Biochemist: The target is a KTSC domain-containing protein from Aggregatilinea, possibly just one domain of it: MNRVTVTSDTFRSIGHDPEECLMEVELRDGRIMLYNDVPIAVYEDFMRSAEKNAMTAYFNDYILDKYASSQVKPNDSAPA

The starting binder is this nanobody: QVQLVESGGGLVQAGGSLRLSCAASGFTDEVLYVRWYRQAPGKEREWVAAISDRYGTTYYADSVKGRFTISRDNAKNTVYLQMNSLKPEDTAVYYCNVLTRASPLEFYYYWGQGTQVTVSA

This is the structural model for those sequences.
């Protein structure tokens, strides 16, 4: 999936795969979240909200509790 | 045992080409994507390219579109990054990454150790 860096206090980057309908969310604290069954229209609206510094509000209104999600688990240590 | 091994890095002059390889073995979960990331000194790691395992769909960061091509050889369980028209700003350690799905709500990342690419002016 494509990945786009955003300007947000909460989110570092967002990716979406329209074939799998997966949305991948990188949080500023380093967590990676995956959201299932996210339509491309929702992803596109979410990305537009970044231009208005409204990503957290959009997420809370239209994404939170609407799509099944989980944190991606590391199966490797950070490079050390 | 899951293993990801990158190879093919090196020193090349600007305008030159390199082909990176990511050899993958030991995966038992569904592989969703094989991806390339890079990290230059003093910078955050950035995504470069991905290939979807199921559909073979390819994705590229804007900074590499038209210069880099991701591909796979299913017979060898190997993903390639063909890097053409290299620029000094492409200098970085390149990492292979695999995203797997074990169940609808269970996902894992796997990282290789990286291979150095240095592009001289």
């Amino acid at each position: 999936m494509n990945r786009v860096t955003v300007t947000s206090d909460t989110f570092r980057s967002i990716g979406h795969d329209p074939e799998e309908c997966l949305m991948e969310v990188e949080l500023r604290d380093g967590r990676i979240m995956l959201y299932n069954d996210v339509p491309i229209a929702v992803y596109e609206d979410f990305m537009r909200s970044a231009e208005k510094n409204a990503m957290t509000a959009y997420f809370n209104d239209y994404i939170l509790d609407k799509y099944a999600s989980s944190q991606v688990k590391p199966n490797d240590s950070a490079p050390a | 045992q899951v293993q990801l091994v990158e190879s093919g890095g090196g020193l090349v002059q600007a305008g030159g080409s390199l082909r990176l390889s990511c050899a993958a073995s030991g995966f038992t979960d569904e592989v969703l994507y094989v991806r390339w990331y890079r990290q230059a000194p003093g910078k955050e790691r950035e995504w470069v390219a991905a290939i979807s395992d199921r559909y073979g769909t390819t994705y590229y960061a804007d900074s590499v579109k038209g210069r880099f091509t991701i591909s796979r050889d299913n017979a060898k369980n190997t993903v390639y990054l063909q890097m053409n028209s290299l620029k000094p700003e492409d200098t970085a350690v390149y990492y292979c990454n695999v995203l797997t799905r074990a169940s609808p709500l269970e996902f894992y990342y796997y990282w290789g150790q990286g291979t150095q690419v240095t592009v001289s002016a």

Structural biologist: All structures and outcomes here are computed predictions, with no measurements behind them.

Biochemist: Numbering sequentially along each chain, binder Glu106 in CDR3 forms a salt bridge with target Lys73. Can you tell me whether p.Glu106Tyr damages the interface?

Structural biologist: Yes, predicted binding suffers badly. No reliable binding pose emerges, possibly because neutral tyrosine cannot replace the charge pair.

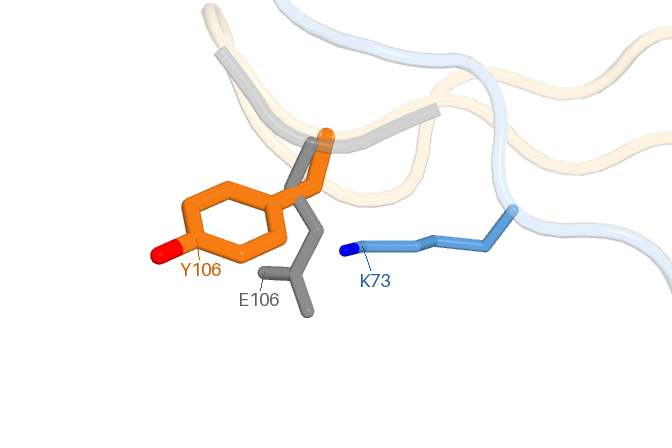
The change p.Glu106Tyr beside target Lys73, with the old side chain gray, the new one orange and target residues blue. Only one of the repeated predictions is pictured each time, with dashes for its possible hydrogen bonds; the text follows the consensus of the predictions, so the two can differ.

Biochemist: Binder Arg35 pairs with target Glu24 but sits near the like-charged Arg3. Does p.Arg35His impair binding?

Structural biologist: Yes, modelled binding is impaired. Histidine makes no lasting target contact. The salt bridge probably outweighs both the repulsion and the new framework packing against target Ala78 and Pro79.

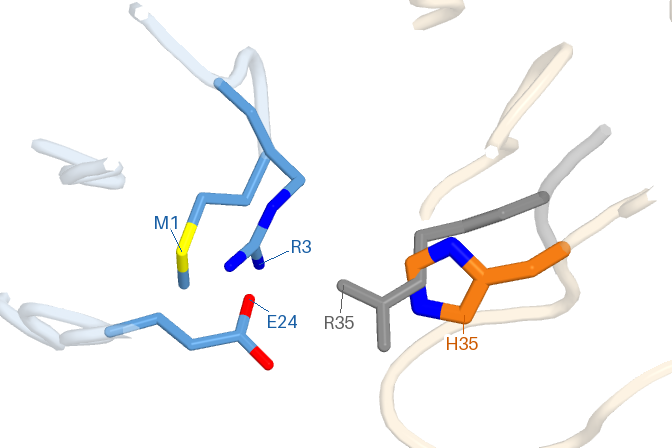
The change p.Arg35His, with target Met1, Arg3 and Glu24.

Biochemist: Binder Val34 in CDR1 has no consistent target contact. With p.Val34Thr, would the complex be more or less stable?

Structural biologist: About equally stable in the prediction, so the starting design stays. Threonine doesn't engage the target either, although some framework contacts shift.

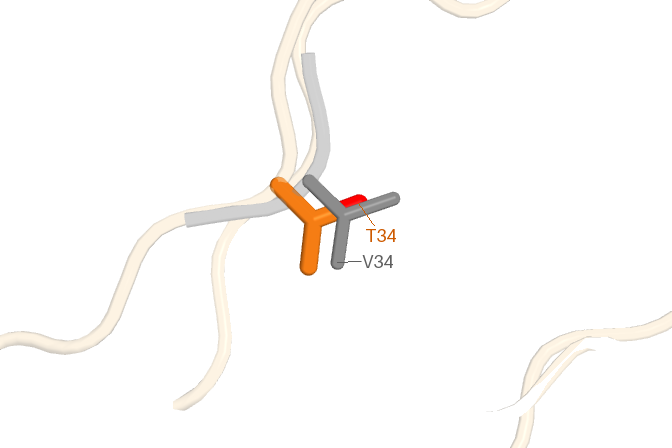
The change p.Val34Thr, with no target residue close enough to draw.

Biochemist: Binder Leu105 rests against target Ala68, Ser69 and Ser70, with a backbone hydrogen bond to Ser70. Should I expect p.Leu105Ile to boost binding?

Structural biologist: No, expect a decline. The backbone bond survives, but the packing goes, as does binder Tyr37's hydrogen bond to target Arg3. Isoleucine branches nearer the backbone and probably fits this surface less well.

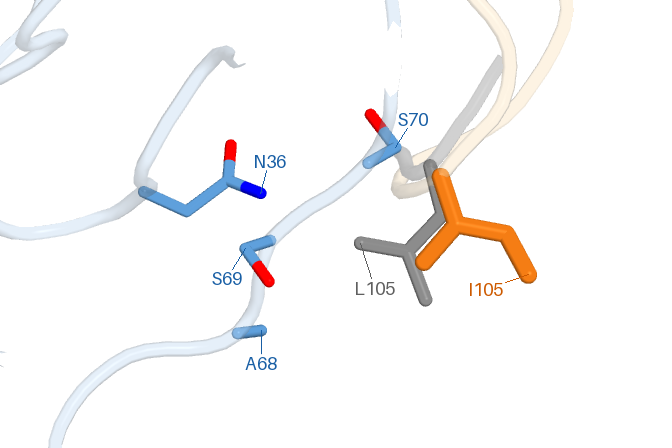
The change p.Leu105Ile, with target Ala68, Ser69 and Ser70.

Biochemist: Binder Phe107 covers target Leu34 and Val72 and pairs backbones with Lys73. Would p.Phe107Tyr damage the interface?

Structural biologist: No, it benefits predicted binding, and this becomes the best design so far. Tyrosine keeps those contacts and adds a hydrogen bond to target Asn36, which loses its bond to binder Pro104. The hydroxyl seems to suit this hydrophobic patch's polar rim.

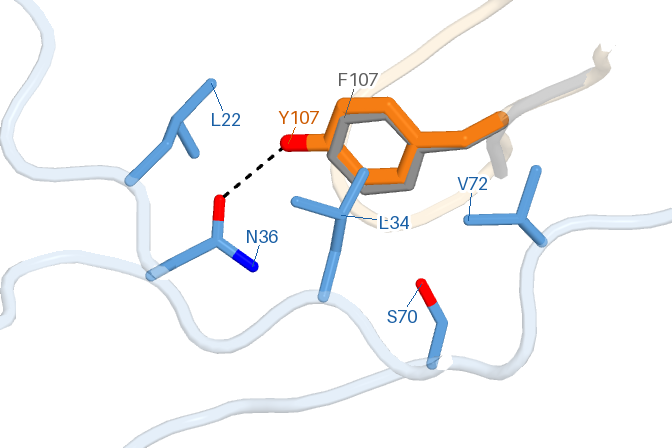
The change p.Phe107Tyr, with target Leu34, Asn36 and Val72.

Biochemist: Binder Tyr109 now lies against target Ile32, Val72 and Pro74, pairing backbones with Lys73 and Asn75. Does p.Tyr109His impair binding?

Structural biologist: Yes, computed binding weakens. Histidine keeps all but the Pro74 contact, and binder Trp111 loses a backbone hydrogen bond to target Ser77. Whether those losses cause the decline is unclear.

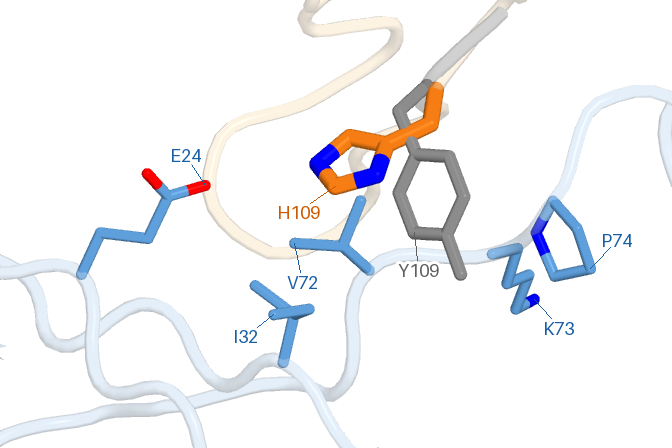
The change p.Tyr109His, with target Ile32, Val72 and Pro74.

Biochemist: Take p.Val34Ile/p.Tyr107Phe, changing the binder's noncontacting valine and the tyrosine bonded to target Asn36. Is the complex more or less stable?

Structural biologist: It is predicted to be about as stable, so neither change is kept. Binder Ile34 stays out of contact, and target Asn36 bonds to binder Pro104 again. Isoleucine might offset the lost hydroxyl, but its effect isn't isolated.

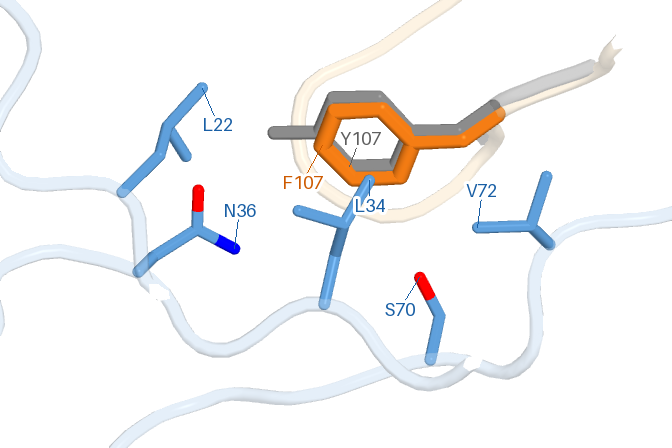
The change p.Tyr107Phe, with target Leu34, Asn36 and Val72.

Biochemist: Binder Tyr59 in CDR2 touches target Met1 and Asn2. Should I expect a boost from p.Tyr59Ile?

Structural biologist: No, expect a steep decline. Isoleucine reaches only Met1, suggesting that the target's N-terminus is better covered by a broad ring.

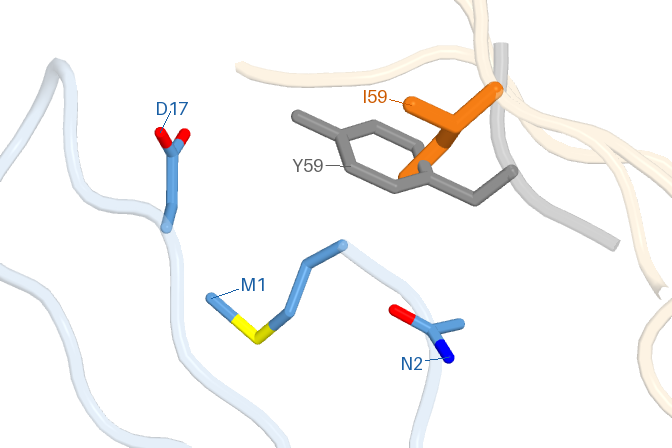
The change p.Tyr59Ile, with target Met1, Asn2 and Asp17.

Biochemist: And p.Tyr59Ile/p.Tyr107Gln, which also replaces the ring contacting target Leu34, Asn36 and Val72: does that damage the interface?

Structural biologist: Yes, modelled binding suffers greatly, with no dependable pose. Removing rings from two patches may be responsible, though p.Tyr59Ile is already very costly alone.

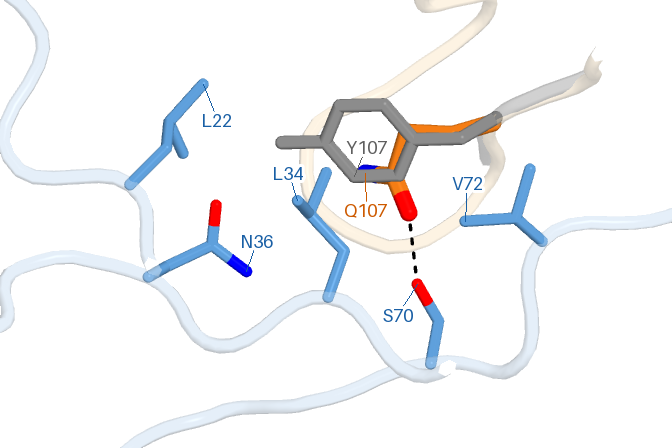
The change p.Tyr107Gln, with target Leu34, Asn36 and Val72.

Biochemist: Binder Tyr33 sits against target Met1 and Asp17 and hydrogen-bonds to the latter. Does p.Tyr33Arg impair binding?

Structural biologist: Yes, severely, according to the prediction. The binder cannot be placed with confidence. Despite the nearby acid, a flexible positive side chain apparently cannot replace the ring and hydroxyl.

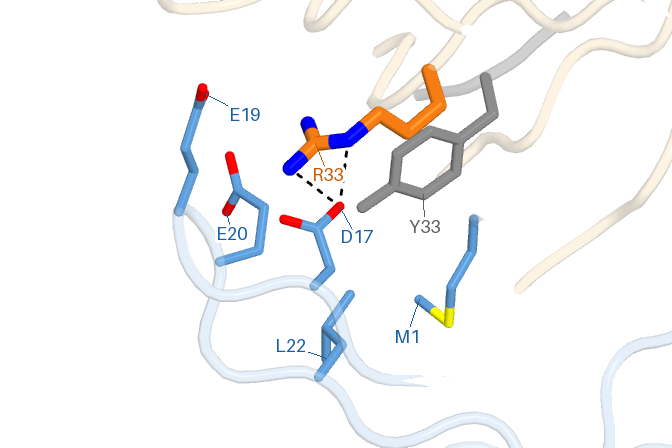
The change p.Tyr33Arg, with target Met1, Asp17, Glu19 and Glu20.

Biochemist: If p.Tyr107Ala removed the binder's ring from target Leu34, Asn36 and Val72, would stability rise or fall?

Structural biologist: Predicted stability falls. Alanine retains Val72 and the backbone pairing but loses Leu34 and Asn36. Binder Leu99 also leaves target Leu34, so the ring may support neighboring packing.

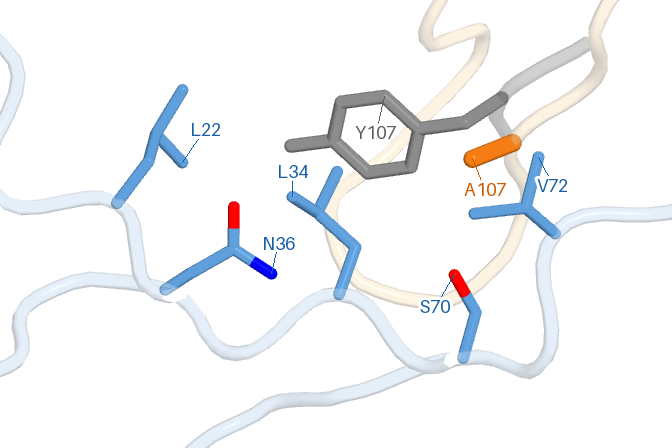
The change p.Tyr107Ala, with target Leu34, Asn36 and Val72.

Biochemist: Binder Leu99 nestles against target Leu34 and Val72. Should I expect p.Leu99Arg to help?

Structural biologist: No, expect a large drop. No convincing pose remains, plausibly because burying a charge on this hydrophobic patch is costly.

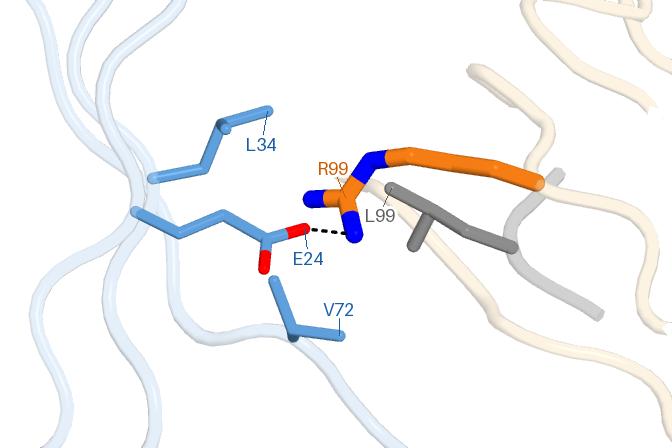
The change p.Leu99Arg, with target Glu24, Leu34 and Val72.

Biochemist: Binder Tyr55 touches target Glu19, while binder Tyr109 covers target Ile32, Val72 and Pro74. Can you say whether p.Tyr55Phe/p.Tyr109Ser harms the interface?

Structural biologist: Predicted binding benefits, and both changes join the best design so far. Phenylalanine touches target Glu19 and Glu20. Serine gives up the ring's packing but keeps the backbone bonds to target Lys73 and Asn75, which may matter more there. Neither change can be credited alone.

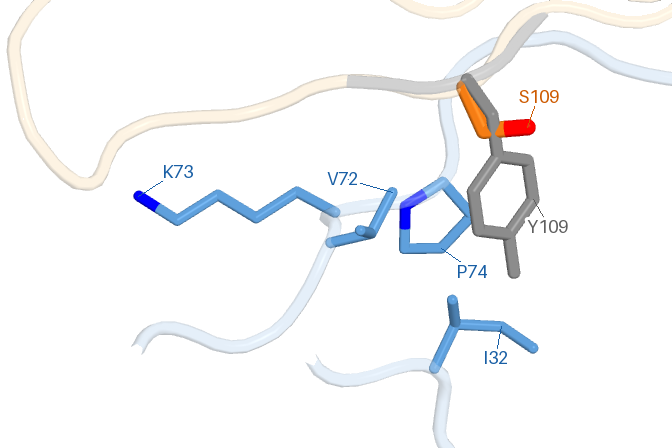
The change p.Tyr109Ser, with target Ile32, Val72, Lys73 and Pro74.

Biochemist: Binder Val34 still makes no lasting target contact. Does p.Val34Thr impair binding in this design?

Structural biologist: No, it improves computed binding and is carried forward. Threonine gains no contact that would explain this. Since the same change is neutral in the starting design, its effect seems to depend on the surrounding sequence.

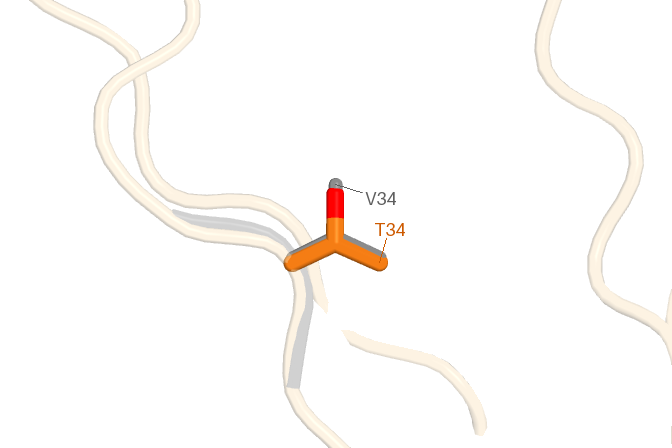
The change p.Val34Thr, with no target residue near enough to show.

Biochemist: Binder Phe55 touches target Glu19 and Glu20, and binder Ser109 makes only backbone bonds. Would p.Phe55Tyr/p.Ser109Tyr leave the complex more or less stable?

Structural biologist: Less stable, as modelled. Binder Tyr109 regains its packing, and Tyr55 touches both target glutamates, so the contacts don't account for the decline.

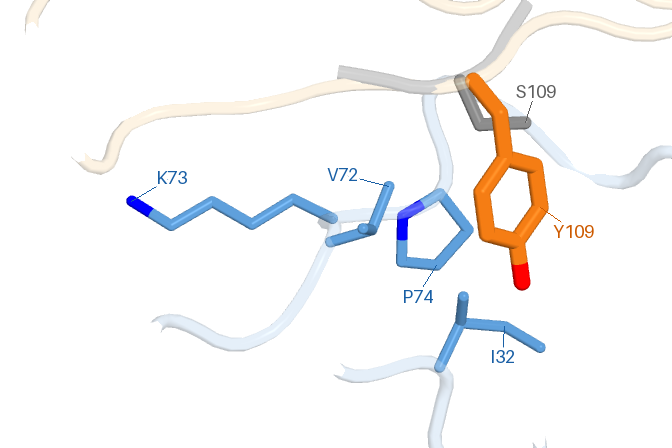
The change p.Ser109Tyr, with target Ile32, Val72, Lys73 and Pro74.

Biochemist: Binder Tyr33 still holds target Met1 and Asp17 in the best design so far. Should I expect a boost from p.Tyr33Arg here?

Structural biologist: No, expect a sharp decline. Again there is no trustworthy pose, which suggests that tyrosine's fit matters more than a possible charge pair.

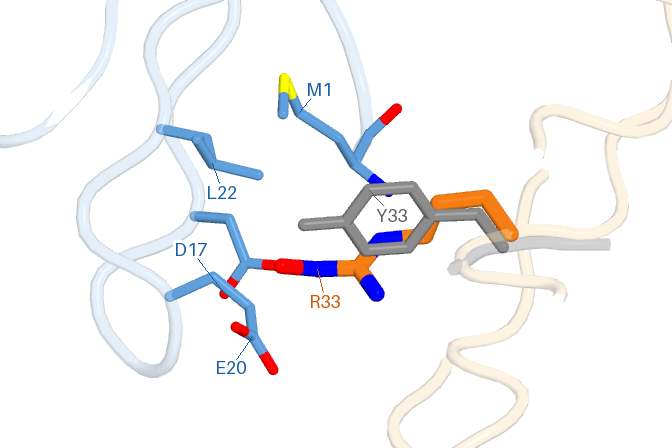
The change p.Tyr33Arg, with target Met1, Asp17, Glu20 and Leu22.

Biochemist: Which design is best overall?

Structural biologist: The one carrying p.Val34Thr/p.Tyr55Phe/p.Phe107Tyr/p.Tyr109Ser, with a confidently modelled interface and far better predicted binding than the start: QVQLVESGGGLVQAGGSLRLSCAASGFTDEVLYTRWYRQAPGKEREWVAAISDRFGTTYYADSVKGRFTISRDNAKNTVYLQMNSLKPEDTAVYYCNVLTRASPLEYYSYWGQGTQVTVSA

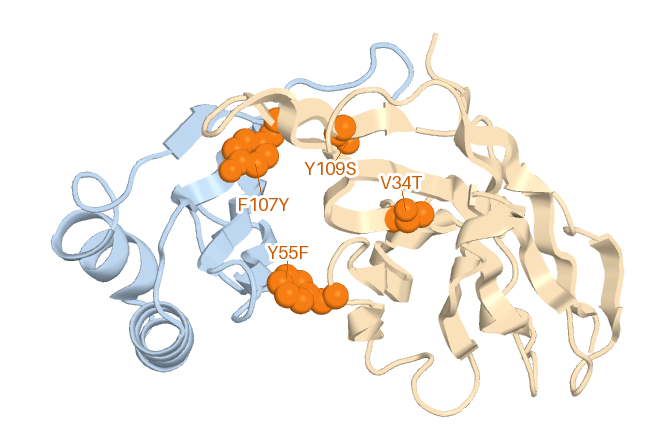
The final complex, with the target pale blue, the binder pale orange and side chains that differ from the start as orange spheres.

Biochemist: What does this target want from a binder?

Structural biologist: The predictions favor hydrophobic cover for target Leu34 and Val72, supplied by binder Leu99 and Tyr107, whose hydroxyl can also reach target Asn36. They favor binder Tyr33 and Tyr59 around the target's N-terminus, and binder Leu105 beside target Ala68 and Ser69.

Among charged residues, they favor keeping binder Arg35 opposite target Glu24. Binder Glu106 matters in the starting design, although its salt bridge is absent from the final model. Binder Glu44 pairs with target Arg12, and binder Arg54 and Arg101 with target Glu20, but no change tests those pairs.

Binder positions 107 and 109 pair backbones with the target at Lys73 and Asn75. Position 109 needs no ring when serine comes with binder Phe55, and binder Thr34 helps in that setting. The predictions argue against arginine at binder positions 33 or 99, histidine at 35 or 109, isoleucine at 59 or 105, tyrosine at 106, and removing the ring at 107.